# Reshaping a nanobody against a HEPN domain-containing protein

A lone tyrosine was the only aromatic residue in a mostly helical site on the target, a HEPN domain-containing protein. The rest of the site mixed small alanines and larger aliphatic side chains with polar and charged ones.

Target sequence: MKESEDAFAHGHLGNSVNRSYYAMFTAARALLALKEKDSSKHSGVIALFNQYIVKVGLLPREFSKFLRDAKRLRENSDYGDFVEITKEDAQVQLEDAKKFVEEAGKTLQKMIENPQ

Starting nanobody sequence: EVQLLESGGGEVQPGGSLRLSCAASGFTISDYLTSWYRQAPGKQREWVSIILNDEFAGYAESVKGRFTISRDNAKNTLYLQMSSLRAEDTAVYYCARLGPVGPSSRRDAGRTYWGQGTLVTVKP

A model of the two together, with the target as the first chain:
Amino acid sequence: MKESEDAFAHGHLGNSVNRSYYAMFTAARALLALKEKDSSKHSGVIALFNQYIVKVGLLPREFSKFLRDAKRLRENSDYGDFVEITKEDAQVQLEDAKKFVEEAGKTLQKMIENPQ
Amino acid sequence: EVQLLESGGGEVQPGGSLRLSCAASGFTISDYLTSWYRQAPGKQREWVSIILNDEFAGYAESVKGRFTISRDNAKNTLYLQMSSLRAEDTAVYYCARLGPVGPSSRRDAGRTYWGQGTLVTVKP
Repeated sequence: MKESEDAFAHGHLGNSVNRSYYAMFTAARALLALKEKDSSKHSGVIALFNQYIVKVGLLPREFSKFLRDAKRLRENSDYGDFVEITKEDAQVQLEDAKKFVEEAGKTLQKMIENPQ
Repeated sequence: EVQLLESGGGEVQPGGSLRLSCAASGFTISDYLTSWYRQAPGKQREWVSIILNDEFAGYAESVKGRFTISRDNAKNTLYLQMSSLRAEDTAVYYCARLGPVGPSSRRDAGRTYWGQGTLVTVKP
């Protein structure tokens, strides 16, 4: 059983949300590296992703939202905020992450063929 | 040194099946986002499938339901199981190593490594 889906199935929603975030973060960094962009801070990676990938039309605007929402939900999980992580929240993050990884593959290939 | 070696290509009739393999050396395959691409004559290279792990895999719409990406970490090998093959699937298939898994910075982040490719021909 996959770790993120296993955590979801066993009620480990914080772990599932965290893994979904890191899947999207990994894909975002792979795309940014082709633009020779990186940051030591998660917020910097997200800002660069918006600037160099989304705003130039390589991925739709919703992908910046996916990444920002995932980071916020992970932070709620990590810092013990009063906002509870629901199964519905975790499921949305999982589906966003699956879509993100899939679309990154399509976009990464296009960027390799047409480096800018 | 990072190397990727594809095998398993060949000629097949429409509706047939093939399993492509990509033997990885110089890195641990489970530590990286890995992918299959293909290039038909006269066309741009096209993404086919991507896998981060068993949980996160994706497919091009043209191959969904027919192709399955997987890997065997013990053999350090990436696979593409192809079924219900069509003439439009004729291409040279490449595996690729993309960026490392996780938020931790790793050396080679942002480098893409390609294999030499294996030819799949689906007879008309």

Residues were numbered sequentially along each chain, without an antibody numbering scheme. All structures and all effects of substitutions were predicted by computer rather than measured.

In the starting model, the nanobody's CDR2 residue F56 rested against target A23, L94, A97 and K98. Its framework residues Y37, W47 and W114 lay along the target helix from E102 to I112, while L98 in CDR3 met target L108. Each variant was compared with the parent sequence, meaning the best design up to that point.

## A109->L

The CDR3 substitution A109->L was expected to enhance affinity. Alanine had made no lasting contact, whereas leucine brushed target A33 and D38, and the neighboring binder residue G110 gained a backbone-to-backbone hydrogen bond with A33. The longer side chain may have helped settle the loop against the end of the helix. Leucine was carried forward.

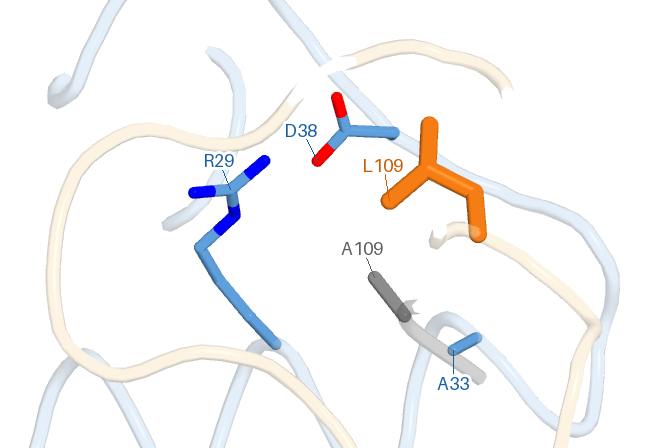
A109->L is shown with the old side chain in gray, the new one in orange and target R29, A33 and D38 in blue. Throughout, dashed lines are the polar contacts of just the one model drawn; the description keeps to bonds found in a majority of the models.

## G58->Y

With G58->Y in CDR2, predicted affinity decreased. Glycine had only grazed target E102. Tyrosine lay against target V101, G105 and L108 and hydrogen-bonded to the V101 backbone, but the nanobody sat in a different pose. The ring perhaps fitted only by displacing the binder, so its new contacts brought no net benefit. Glycine stayed.

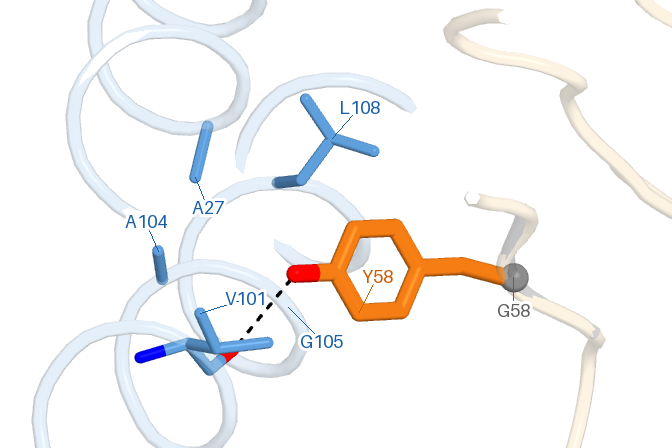
G58->Y is shown near target V101, G105 and L108, with the old binder laid onto the new pose.

## G102->L

Computed binding went down with G102->L in CDR3. Both residues hydrogen-bonded to target R29 through the backbone, and the leucine side chain added nothing. The contacts did not explain the decline, and the substitution was dropped.

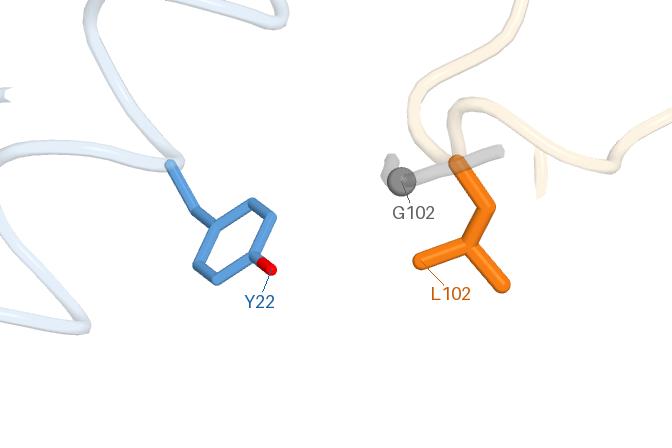
G102->L is shown with target Y22.

## L109->D

The L109->D variant was predicted to bind far more weakly. Leucine had lightly touched target A33 and D38, but with aspartate the nanobody could not be placed reliably. A negative charge close to the acidic target residues E36 and D38 was plausibly repelled. The parent sequence kept its leucine.

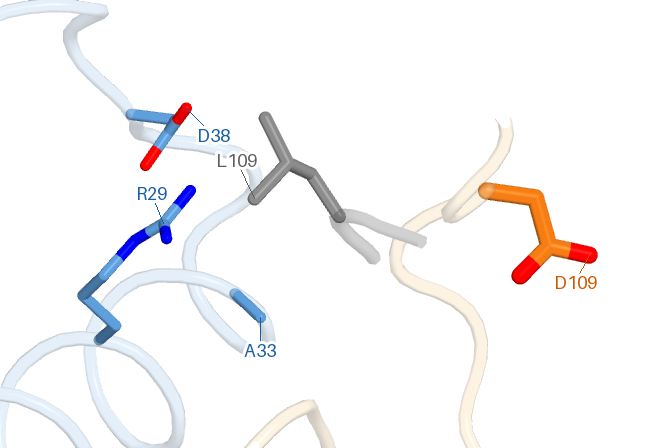
L109->D is laid onto the earlier design's pose, beside target R29, A33 and D38.

## L98->I

Predicted affinity increased with L98->I in CDR3. In the parent sequence, leucine made only glancing contact with target L108. Isoleucine packed against it, and binder I50 gained contact with target V101. Because the two side chains are isomers, the gain probably came from shape, with branching nearer the backbone suiting this hydrophobic spot. Isoleucine was retained.

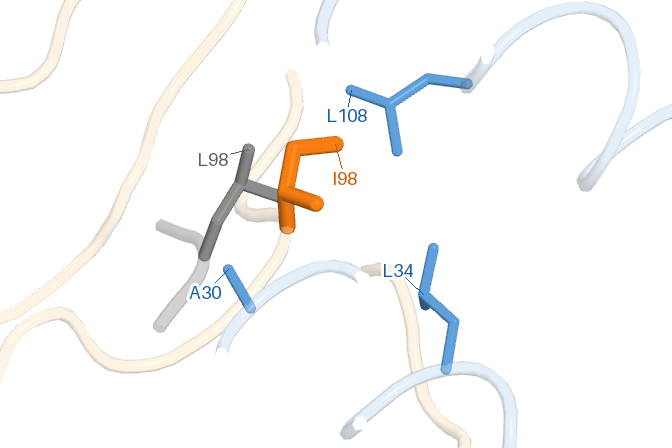
L98->I is shown with target A30, L34 and L108.

## G110->Y

G110->Y in CDR3 was expected to reduce affinity sharply. Glycine had supplied the backbone hydrogen bond to target A33, and the tyrosine variant had no dependable binding geometry. Such a close approach between main chains probably left little room for a ring, or required a conformation that glycine adopts more easily. The variant was discarded.

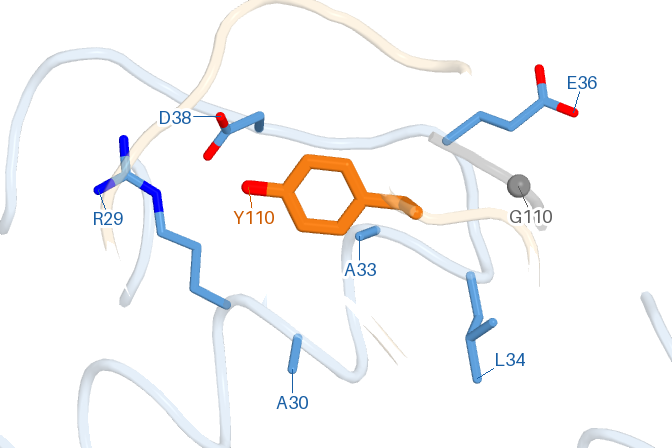
G110->Y is laid onto the earlier design's pose, near target A30, A33 and L34.

## F56->I and S104->N

Together, F56->I in CDR2 and S104->N in CDR3 were predicted to be very harmful. Phenylalanine had bridged two target helices, touching R19 and A23 on one and L94, A97 and K98 on the other, while serine had skimmed target D38. The variant yielded no trustworthy pose. Loss of the broad ring seemed the likelier cause, although the substitutions were not tested separately. Neither was kept.

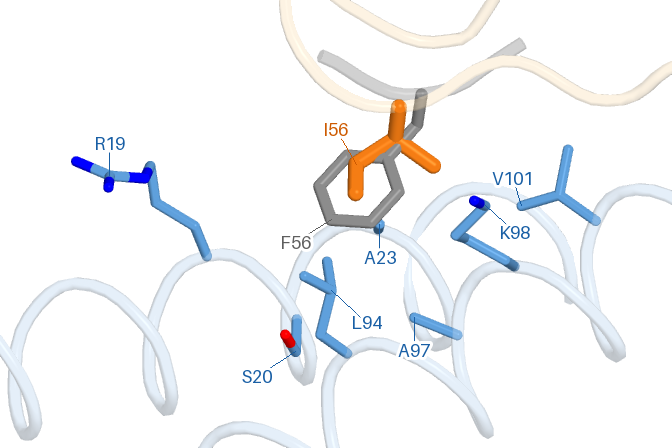
F56->I is shown among target R19, A23, L94, A97 and K98.

## G58->A, L109->A and R111->I

Computed binding fell steeply when G58->A, L109->A and R111->I were combined. In the parent sequence, L109 now rested on target A33 and E36, while G58 and R111 lightly touched target E102 and L34, respectively. The variant's placement was too uncertain to give contacts. Undoing the earlier leucine gain may have contributed, but either other substitution could also have mattered. All three were dropped.

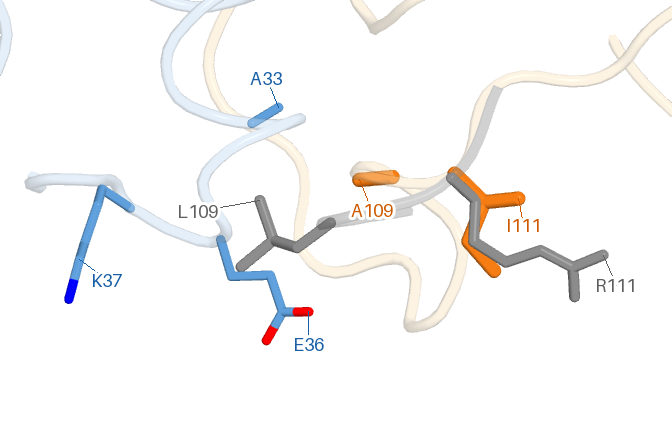
L109->A and R111->I are laid onto the earlier design's pose, beside target A33, E36 and K37.

## L109->K and R111->M

The variant with L109->K and R111->M was predicted to bind more weakly. Lysine only brushed target A33 and E36, where leucine had packed, and methionine touched target L34 as faintly as arginine had. Binder Y37 shifted from target I112 to Q109. Lysine formed no salt bridge with the acidic loop, suggesting that nonpolar packing served position 109 better, though the paired substitution left this uncertain. The parent sequence stood.

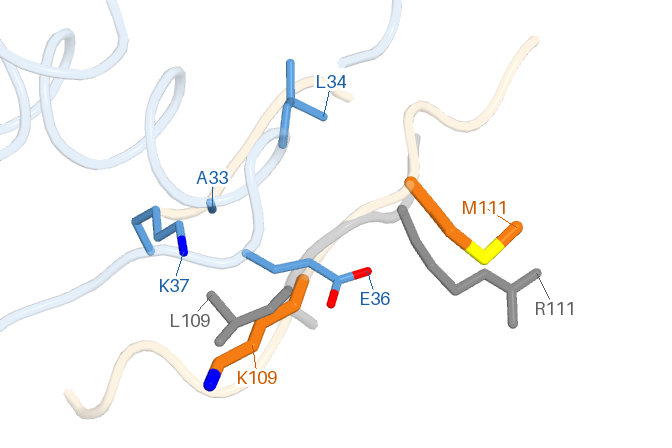
L109->K and R111->M are shown with target A33, L34, E36 and K37.

## A57->T and T112->V

The pair A57->T and T112->V was predicted to be helpful. Position 57 in CDR2 stayed in marginal contact with target V101. In CDR3, threonine had grazed target L34, whereas valine nestled against both L34 and I112. Binder S104 also gained a backbone hydrogen bond to target D38, while binder I50 lost its packing against target V101.

Valine has a methyl in place of threonine's hydroxyl, which plausibly suited these aliphatic neighbors, although its effect was not isolated. Both substitutions entered the parent sequence.

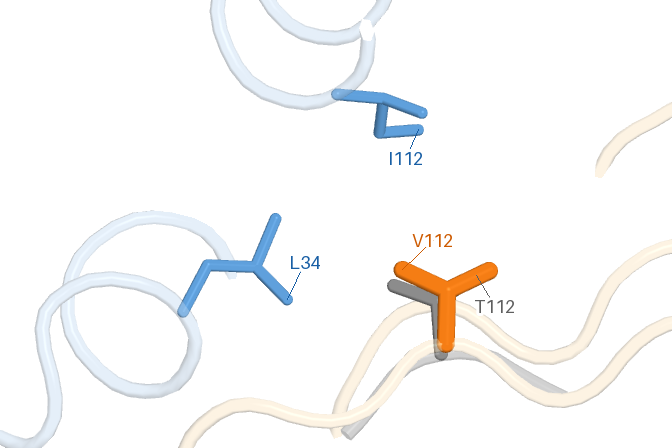
T112->V is shown with target L34 and I112.

## F56->S

Predicted affinity decreased greatly with F56->S. The ring had covered target R19, A23, L94, A97, K98 and V101, but serine instead touched target M1 and hydrogen-bonded to its backbone. The binder also lost the E55 salt bridge to target R19, the Y59 backbone hydrogen bond to target E102 and the I50 contact with target G105. New packing by binder Y37 and W47 did not compensate. Phenylalanine appeared to anchor the surrounding CDR2 contacts, and it was kept.

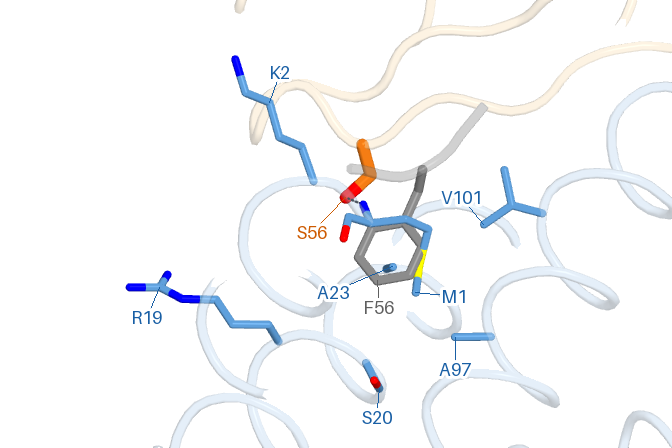
F56->S is shown with target M1, R19, A23, A97 and V101.

## I98->W

I98->W was expected to reduce affinity. Tryptophan preserved isoleucine's contact with target L108 and also reached A30, A104 and G105, while binder Y37 gained contact with target Q109. The bulky indole may have crowded the space between the helices, touching more residues while fitting less well. Isoleucine remained.

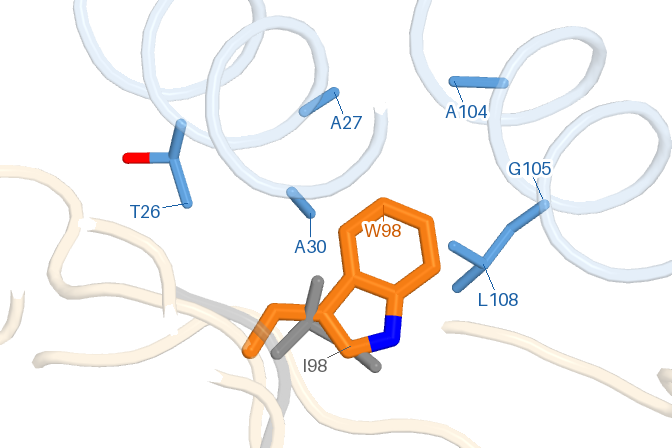
I98->W is shown near target A30, A104, G105 and L108, with the old binder laid onto the new pose.

## L33->V, L52->I and S104->G

Computed binding went up with L33->V, L52->I and S104->G. Valine in CDR1 maintained leucine's contact with target A30. At position 52, leucine had packed against target A23, and isoleucine extended this to T26, A27 and V101. Glycine gave up serine's hydrogen bonds to target D38.

Elsewhere, binder N53 gained a hydrogen bond to the backbone of the target tyrosine, Y22. Binder Y37 and W47 added packing, and V112 lost its hold on target L34. A better fit at position 52 was a reasonable explanation, but this variant alone could not assign credit. All three were carried forward.

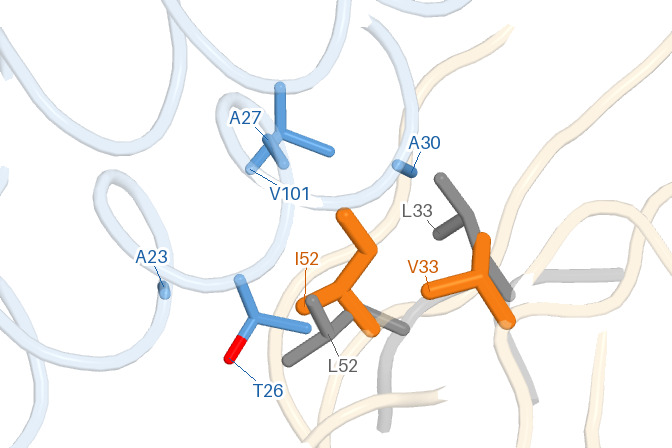
L52->I and L33->V are shown with target A23, T26, A27, A30 and V101.

## N53->T, I98->V and D108->G

The combination of N53->T, I98->V and D108->G was predicted to be harmful. Threonine lost asparagine's hydrogen bond to target Y22, perhaps because its polar group had less reach. Valine still met target L108, and binder position 108 had no steady contact before or after. The backbone hydrogen bond from binder Y59 to target E102 also disappeared. The lost bonds may have caused the decline, but no single substitution could be blamed, and none was adopted.

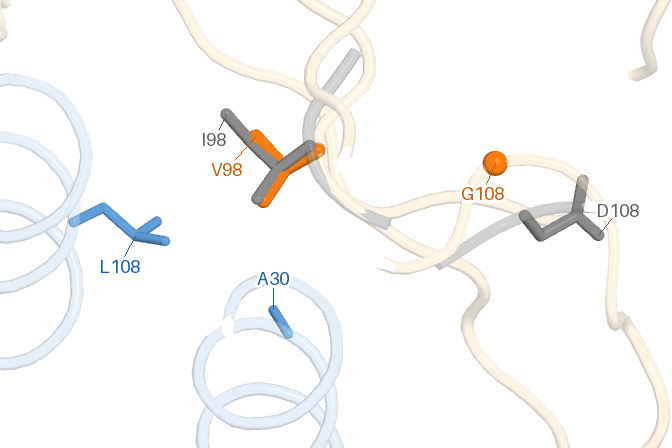
I98->V and D108->G are shown with target A30 and L108.

## F56->Y

The F56->Y variant was predicted to bind much more weakly. Tyrosine kept contact with target R19 and A23 but lost S20, L94, A97, K98 and V101. Binder I50 no longer packed against target G105, and Y59 lost its hydrogen bond to target E102. The added hydroxyl probably lacked room or a polar partner in this largely nonpolar recess. Phenylalanine stayed in the parent sequence.

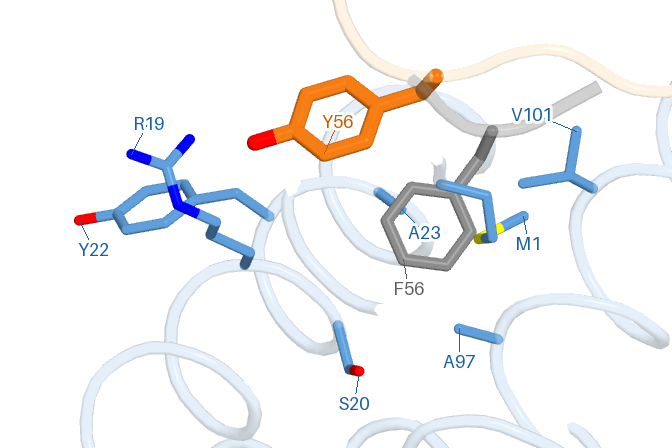
F56->Y is shown among target R19, S20, A23, A97 and V101.

## I52->L

The reversion I52->L decreased predicted affinity. Leucine reached the same target residues as isoleucine: A23, T26, A27 and V101. Its neighbors in the binder suffered, however, as I50 lost target G105, N53 lost its bond to target Y22 and F56 lost target K98. This single substitution supported a contribution from isoleucine, whose branching may have helped position the rest of CDR2. Isoleucine was kept.

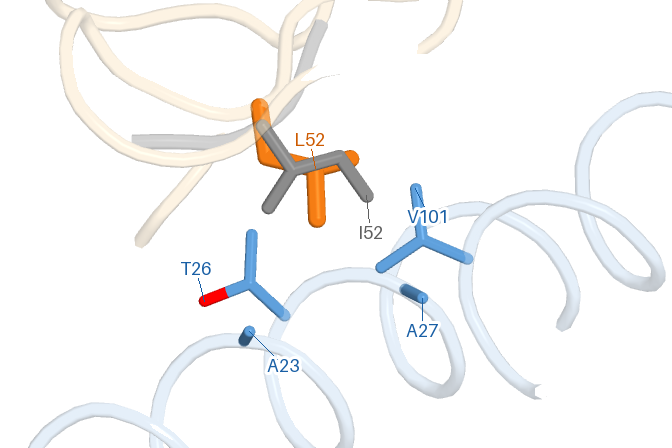
I52->L is shown with target A23, T26, A27 and V101.

## P103->Y

P103->Y in CDR3 was predicted to be harmless, leaving affinity about unchanged. Proline had leaned on target R29, whereas tyrosine lay against target D38, S39 and S40. One contact patch seemed to replace another of similar value, and the parent sequence kept proline.

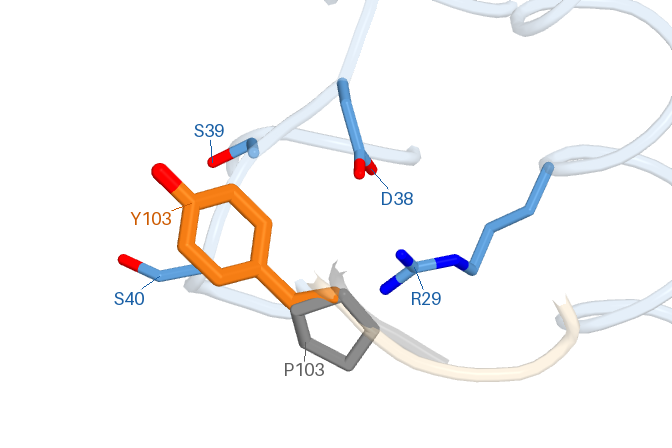
P103->Y is shown with target R29, D38, S39 and S40.

## The final design

The best design carried L33->V, L52->I, A57->T, L98->I, S104->G, A109->L and T112->V. It was predicted to bind far more tightly than the starting nanobody, and its interface was modelled with confidence.

Final nanobody sequence: EVQLLESGGGEVQPGGSLRLSCAASGFTISDYVTSWYRQAPGKQREWVSIIINDEFTGYAESVKGRFTISRDNAKNTLYLQMSSLRAEDTAVYYCARIGPVGPGSRRDLGRVYWGQGTLVTVKP

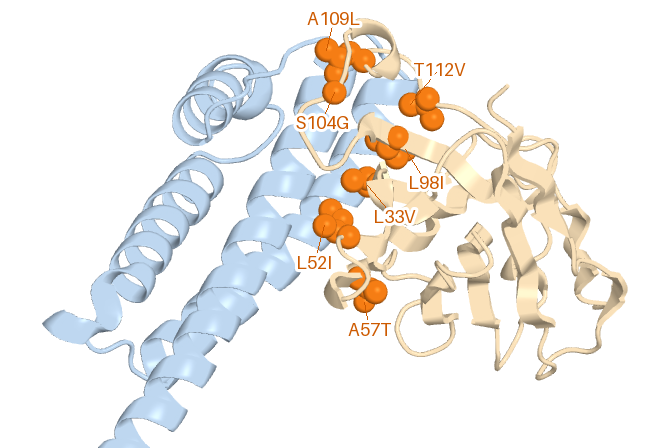
The final complex is shown with the target in pale blue, the binder in pale orange and the side chains that differ from the start as orange spheres.

## What this target wanted from a binder

The predictions favored phenylalanine at binder position 56, spanning the helices that carry target A23 and A97. Around it, the best model placed isoleucine at 52, an N53 hydrogen bond to the target Y22 backbone and an E55 salt bridge to target R19. Binder Y59 and K64 engaged target E102, and the framework aromatics Y37, W47 and W114 lined the same helix, although these residues and E55 were never varied.

In CDR3, the predictions favored medium-sized aliphatic side chains: isoleucine at 98 against target L108, leucine at 109 against target A33 and, less certainly, valine at 112 against target I112. They also favored glycine at 102 and 110, where the backbone made the hydrogen bonds, while position 103 tolerated either proline or tyrosine.

They argued against serine or tyrosine at 56, aspartate at 109, leucine at 102, and large aromatic rings at 58, 98 or 110. Overall, predicted affinity responded better to modest changes in nonpolar shape than to bulky side chains that simply touched more of the target.